# Changing a nanobody against a flavin reductase

The target is a flavin reductase family protein from Acetobacter tropicalis: MTTLTSDAFRHAMSHFATGVAVVTARGEDGEQGATISALSSVSLDPLMLLICLNRKSSTCRAIEQSGRFGVSILRQSQGAVALHFAGPAKDKQFDDYCVRQEDGLFFVCDALVQIGVEVV

The starting nanobody, numbered sequentially like the target: QVQLQESGGGLVAAGGSLRLSCAASGNLSSLRLVGWYRQAPGKERELVASITSRRYTRYADSVKGRFTISRDNAKNTVYLAMASLKPEDTAVYYCAASLVGIWAVNGDEQGLYKYWGQGTQVTVSS

Here is the predicted structure of the unmutated complex.
């Protein structure tokens, strides 16, 4: 019997990249980013978005520190990017995957949708 | 219900300066995003500049270095200071606001703004 490996699990995630997003933020420790699998438009009046991050994550801290973040909704073809930003923080690279705006926000290159958010 | 009223438009010679004001009837601090849009004759309405409640700013490439957006929450007013004006800056300028600090890099960002002013004409003569 062959046990499903973590690499095989990560590869399967690439087939579900549609509806997956990468949240990005710049904090005191630099650029941070994390793949999320739950993004919801909670309300249309006022417009509200729901994202869920681990409270202890470096991305959550960067959002708390800066008060702003980017959301990049990925194309179906971007499963490898989704896996990259789902990995350990120490392994993440931003120069090869992101484009930077002059206002300090940054987004996954060629993402289907790129949204800036300012936290209340 | 928030109402927005623009003022400060007019005729100005090329190279000149003008400051537009957008007065909000409600509490400006509840407007998480305020933007200036412009529409020249025969053109689509386009974003000129925007400012969030924490004063983060964005500018169209065509106006960077010449225009400055600012907000004064005590006066419930957002300003667009325009310098080094060019004839191509001639347009109706609209103030727009959203209750949320969300904007889109692509797609219909204009549709995210709930409140709009009636506009003020800026004409730059050559």
């Amino acid at each position: 019997m062959t046990t499903l490996t973590s690499d095989a699990f990560r590869h399967a995630m690439s087939h579900f990249a549609t509806g997956v997003a990468v949240v990005t933020a710049r904090g005191e420790d630099g650029e941070q980013g994390a793949t999320i699998s739950a993004l919801s438009s909670v309300s249309l009046d006022p417009l509200m978005l729901l994202i869920c991050l681990n409270r202890k994550s470096s991305t959550c801290r960067a959002i708390e520190q800066s008060g702003r973040f980017g959301v990049s909704i990925l194309r179906q073809s971007q499963g490898a990017v989704a896996l990259h930003f789902a990995g350990p923080a120490k392994d993440k690279q931003f120069d090869d995957y992101c484009v930077r705006q002059e206002d300090g926000l940054f987004f996954v290159c060629d993402a289907l949708v790129q949204i800036g958010v300012e936290v209340v | 219900q928030v109402q927005l009223q623009e003022s400060g438009g007019g005729l100005v010679a090329a190279g000149g300066s003008l400051r537009l004001s957008c007065a909000a009837s409600g509490n400006l601090s509840s407007l998480r995003l305020v933007g200036w849009y412009r529409q020249a004759p025969g053109k689509e309405r386009e974003l000129v500049a925007s400012i969030t409640s924490r004063r983060y700013t964005r500018y169209a490439d065509s106006v960077k270095g010449r225009f400055t957006i600012s907000r004064d929450n005590a006066k419930n007013t957002v300003y667009l200071a325009m310098a080094s004006l060019k004839p191509e800056d001639t347009a109706v300028y609209y103030c727009a606001a959203s209750l949320v600090g969300i904007w889109a890099v692509n797609g219909d960002e204009q549709g995210l703004y709930k409140y709009w002013g009636q506009g003020t004409q800026v004409t730059v003569s050559s």

Every structure and binding outcome here is predicted rather than measured.

## Trial 1

Q: What happens with alanine in place of Gly101 and lysine in place of Gly107, both in CDR3?

A: Predicted affinity increases, and both changes enter the parent sequence. Ala101 keeps glycine's backbone hydrogen bond to target Glu118 and adds packing against it. Lys107 rests on target Val113, where glycine had no consistent contact. Either could account for the gain.

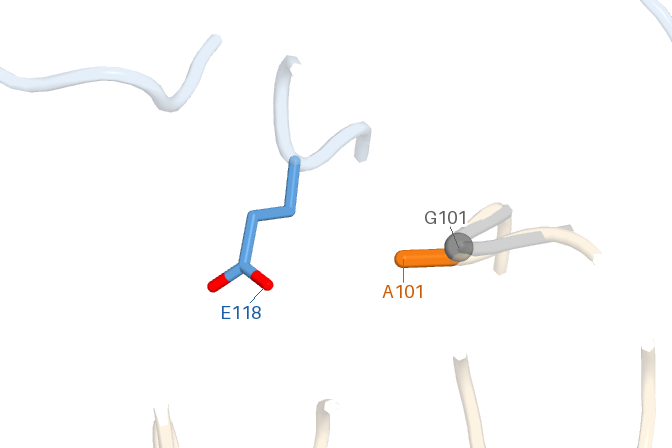
Alanine in place of Gly101 by target Glu118, with the old binder overlaid on the new pose (old residue gray, new orange, target blue). Dashes in these pictures mark polar contacts in a single prediction; some don't hold up in repeat predictions, and the text doesn't count them.

## Trial 2

Q: How does serine in place of Arg58, in CDR2, fare?

A: The predicted effect is strongly negative, so Arg58 stays. Arginine only grazes target Asp103, serine makes no lasting contact, and binder Trp103 stops packing against target Glu118. Arginine may support the interface indirectly, but its own contact hardly explains the drop.

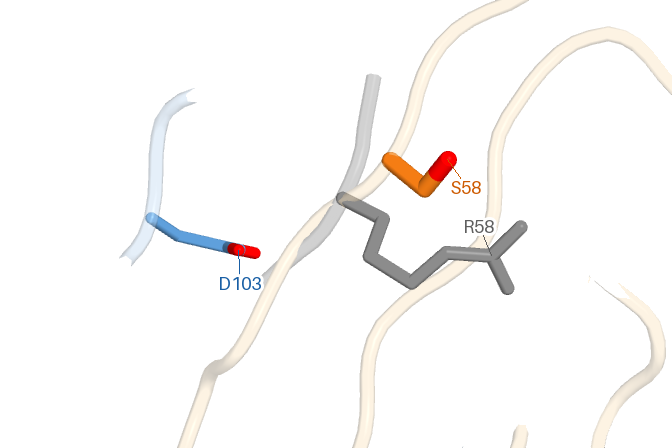
Serine in place of Arg58, with target Asp103.

## Trial 3

Q: What about valine in place of Asn106, in CDR3?

A: This is expected to be a much weaker binder and is discarded. Asparagine hydrogen-bonds to the backbone of target Ala111, Leu112 and Gln114, and packs against Val113 and Gln114. Valine's nonpolar side chain cannot form those bonds, which may be why the variant has no reliable placement.

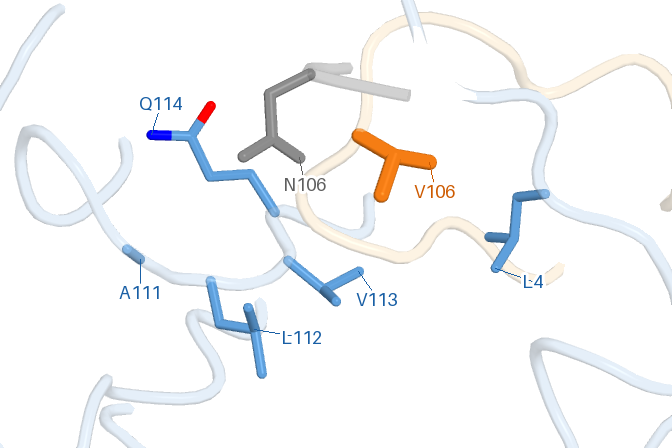
Valine in place of Asn106, overlaid on the earlier pose near target Ala111 through Gln114.

## Trial 4

Q: What comes of tyrosine in place of both Arg32 (CDR1) and Asp108 (CDR3)?

A: Predicted affinity decreases sharply, and neither is kept. In the parent sequence, Arg32 lies against target Val120, while Asp108 holds the target's N-terminus, Met1 through Leu4, by packing and hydrogen bonds. The variant's position is uncertain, and either bulky ring could be responsible.

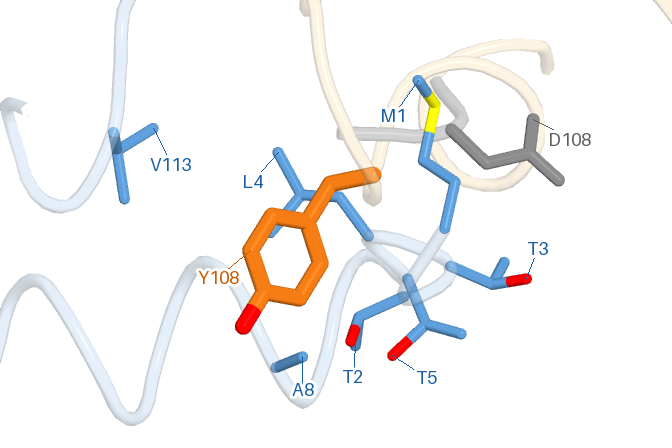
Tyrosine in place of Asp108, overlaid on the earlier pose near target Met1 through Thr5.

## Trial 5

Q: How about lysine in place of Thr52 (CDR2) and leucine in place of Val100 (CDR3)?

A: The predicted effect is very negative, and the pair is dropped. Thr52 hydrogen-bonds to and packs against target Glu118, and Val100 meets target Leu47. Lysine might seem a natural partner for glutamate, yet no convincing complex emerges. Perhaps one or both larger side chains lack room.

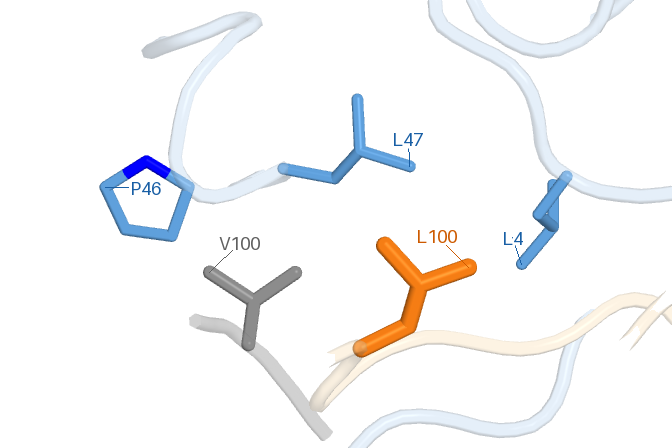
Leucine in place of Val100, near target Pro46 and Leu47.

## Trial 6

Q: What do isoleucine in place of Ala104 and tyrosine in place of Gly111 do in CDR3?

A: The design is expected to be a stronger binder and becomes the parent sequence. Ile104, like alanine, only brushes the target strand around Gln114. Gly111 merely skimmed the target, whereas Tyr111 packs against target Ala8 and makes a backbone hydrogen bond to Thr5.

Binder Val105 and Leu112 gain packing with target Gln101 and Phe9 respectively, though binder Tyr56 loses a hydrogen bond to target Asp103. The extra packing plausibly helps, but neither change is tested alone.

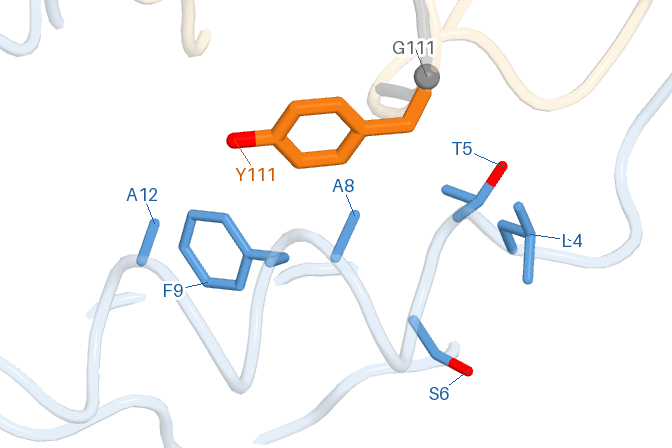
Tyrosine in place of Gly111, near target Thr5, Ala8 and Phe9.

## Trial 7

Q: What follows from asparagine in place of Ser53 (CDR2) and valine in place of Trp103 (CDR3)?

A: Predicted affinity decreases greatly, so the parent sequence stands. Position 53 makes only glancing contact with target Glu118 either way. Tryptophan covers target Leu105, Gly116, Val117 and Glu118, while valine retains just the packing and backbone bond with Gly116. Losing the broad ring is the likelier cause, though the changes are not separated.

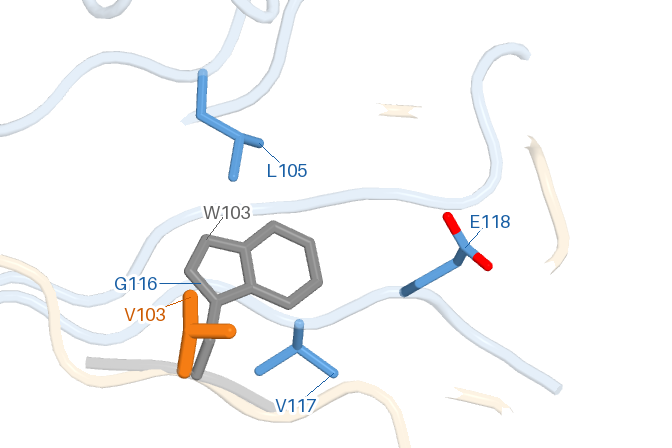
Valine in place of Trp103, with target Leu105 and Gly116 through Glu118.

## Trial 8

Q: How does CDR3 take methionine in place of Asn106 and tryptophan in place of Tyr111?

A: A far weaker binder is expected, and both changes are left behind. There is no dependable pose to inspect. Methionine, like valine earlier, lacks the amide that bonds to the target backbone, which could suffice as an explanation. Whether tryptophan could replace tyrosine against target Ala8 remains open.

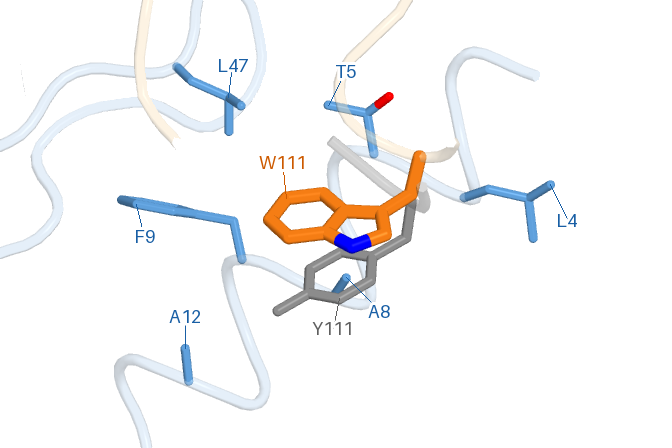
Tryptophan in place of Tyr111, near target Thr5, Ala8 and Phe9.

## Trial 9

Q: What is the effect of leucine in place of Tyr56, in CDR2?

A: The predicted effect is positive, and Leu56 joins the parent sequence. Leucine still packs against target Arg68 and Asp103, but gives up tyrosine's contact with Leu105 and hydrogen bond to the Glu102 backbone. The binder's Val105–Gln101 and Tyr111–Thr5 contacts with the target also lapse.

Meanwhile, binder Arg54 gains hydrogen bonds to target Gly67 and Arg68, despite approaching the latter's positive charge. The smaller side chain may let CDR2 settle more favorably.

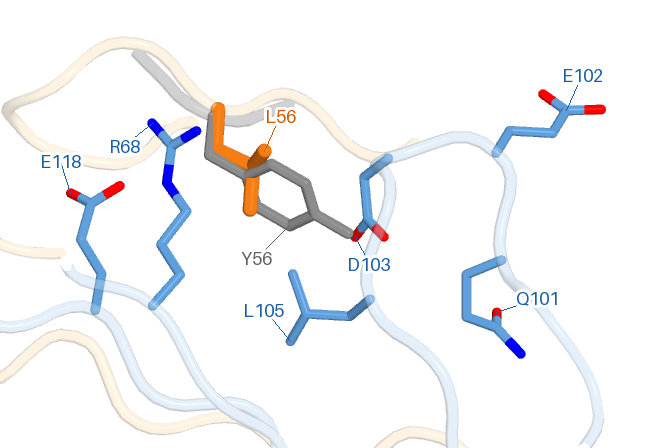
Leucine in place of Tyr56, near target Arg68, Glu102, Asp103 and Leu105.

## Trial 10

Q: What about tyrosine in place of Arg58 (CDR2) and alanine in place of Val100 (CDR3)?

A: Predicted affinity decreases steeply, and neither is carried forward. Alanine still touches target Leu47, but tyrosine loses arginine's faint contact with target Asp103. Other contacts shuffle, and binder Trp103 again stops packing against target Glu118. That echo of the serine trial points toward position 58, without clearing alanine.

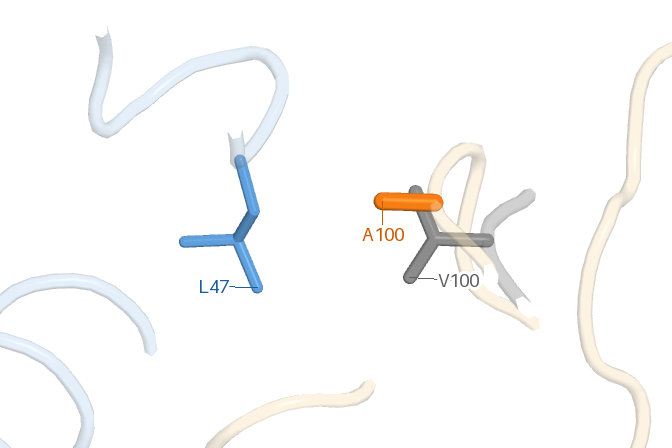
Alanine in place of Val100, with target Leu47.

## Trial 11

Q: How does isoleucine in place of Arg54 play out in CDR2?

A: This is expected to be a much weaker binder, so Arg54 remains. Isoleucine keeps the packing and backbone bond with target Glu118, but loses hydrogen bonds to target Ser66, Gly67, Arg68 and Val119. Binder Trp103 also loses its Glu118 packing. Arginine's bonds apparently outweigh any repulsion from target Arg68.

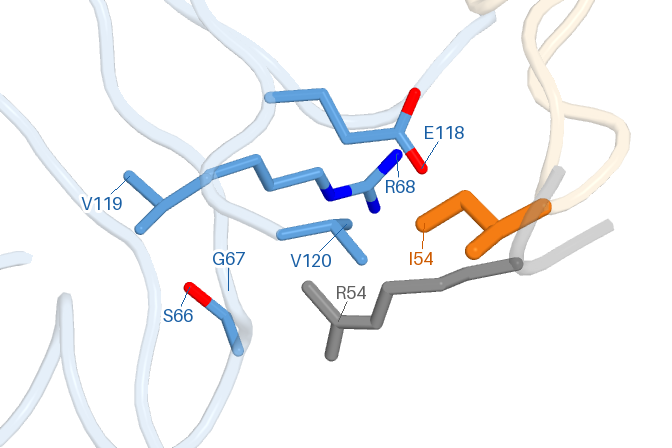
Isoleucine in place of Arg54, near target Ser66 through Arg68, Glu118 and Val119.

## Trial 12

Q: What happens in CDR3 with glycine in place of Val105 and isoleucine in place of Leu112?

A: The predicted effect is heavily negative, and the parent sequence is unchanged. Glycine preserves the backbone bond to target Gln114 but loses valine's packing against Phe107. Ile112 sits against target Leu47, which leucine only grazed, while binder Arg54 loses bonds to target Ser66 and Gly67. Glycine may loosen the loop, although its share is not isolated.

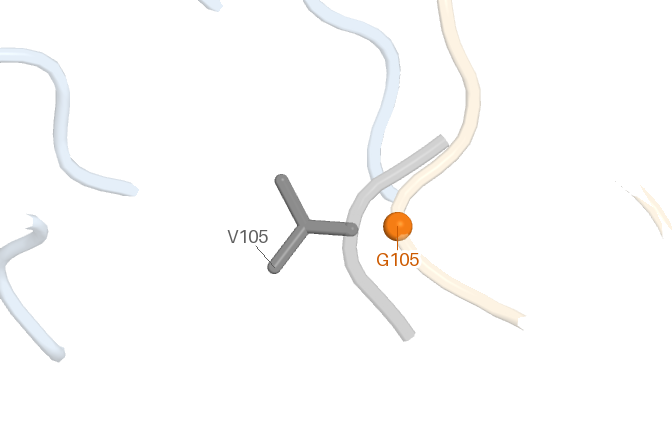
Glycine in place of Val105, with the old binder overlaid on the new pose and no target residue near enough to draw.

## Trial 13

Q: What does tyrosine in place of Ala101 do in CDR3?

A: Predicted affinity decreases by a wide margin, so alanine stays. Alanine packs against target Glu118 while their backbones hydrogen-bond, and with tyrosine no trustworthy pose is found. Since glycine and alanine both fit, the space is probably too tight for a ring.

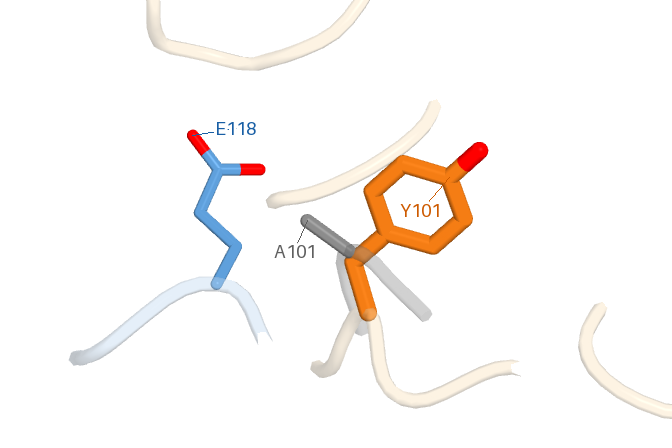
Tyrosine in place of Ala101, with target Glu118.

## Trial 14

Q: How about tyrosine in place of Leu56 (CDR2) and alanine in place of Ile102 (CDR3)?

A: A weaker binder is expected, and the pair is set aside. Tyr56 adds a hydrogen bond to target Asp103, but binder Arg54 loses its bonds to target Ser66, Gly67 and Arg68. Alanine gives up isoleucine's hydrophobic packing against target Leu47, Leu49 and Val117. Tyrosine already trailed leucine in trial 9, so alanine's own cost is unclear.

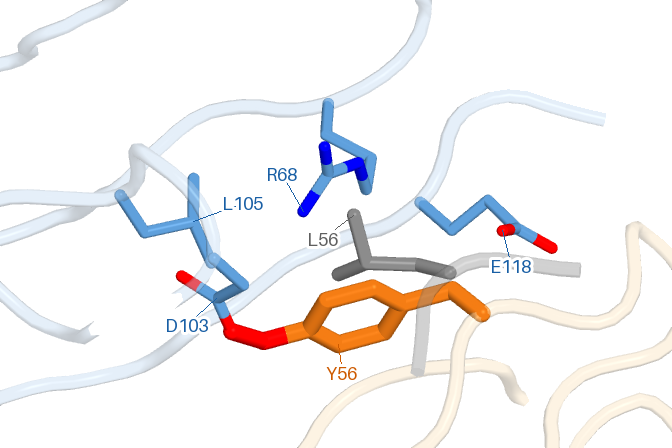
Tyrosine in place of Leu56, near target Arg68 and Asp103.

## Trial 15

Q: What comes of histidine in place of Trp103 and leucine in place of Asn106, both in CDR3?

A: The predicted effect is severely negative, and neither is kept. The variant cannot be placed with confidence. Histidine offers less surface than tryptophan to target Leu105 and Gly116 through Glu118, and leucine cannot reproduce asparagine's side-chain hydrogen bonds. Either loss could be decisive.

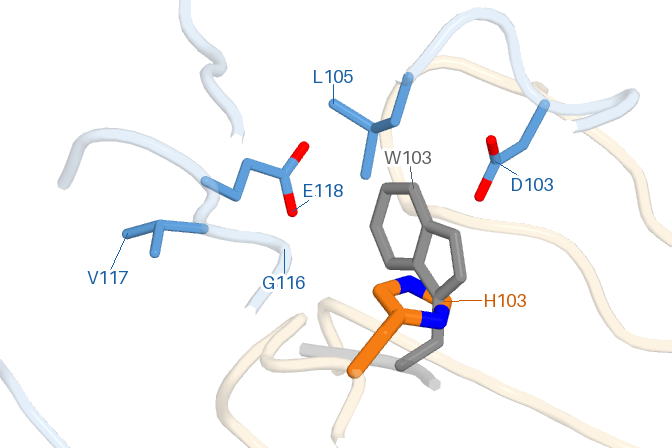
Histidine in place of Trp103, with target Leu105 and Gly116 through Glu118.

## What this target wants

The best design comes from trial 9 and carries Leu56, Ala101, Ile104, Lys107 and Tyr111. It has a confidently modelled interface and is expected to be a far stronger binder than the starting nanobody.

The final sequence: QVQLQESGGGLVAAGGSLRLSCAASGNLSSLRLVGWYRQAPGKERELVASITSRRLTRYADSVKGRFTISRDNAKNTVYLAMASLKPEDTAVYYCAASLVAIWIVNKDEQYLYKYWGQGTQVTVSS

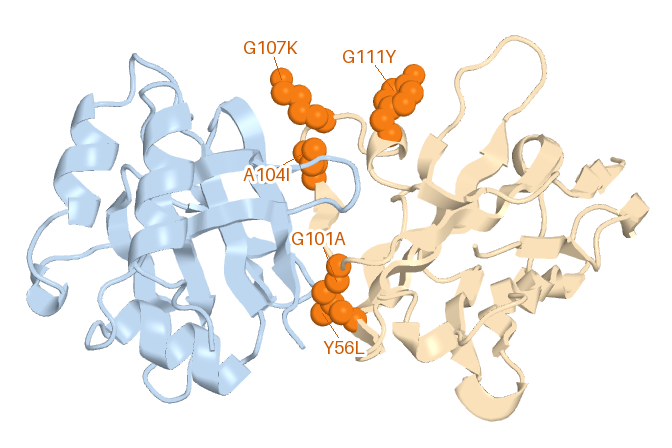
The final complex, with the target pale blue, the binder pale orange and the changed side chains as orange spheres.

The predictions favor a CDR3 that runs along the target's strand, with binder Ala101, Trp103 and Val105 making backbone bonds to target Glu118, Gly116 and Gln114. On the binder, they favor a small side chain at 101, a broad aromatic at 103, hydrophobic packing at 100, 102 and 105, and asparagine at 106 to bond with the target backbone.

In CDR2, they favor threonine at 52 beside target Glu118, arginine at 54 and 58, and leucine over tyrosine at 56. Binder Lys64 and Lys114 form modelled salt bridges with target Glu102 and Asp45, though neither is tested.

The clearest things to avoid, by these predictions, are a bulky ring at binder position 101, nonpolar replacements for Arg54 or Asn106, and giving up Arg58 merely because it makes so little contact.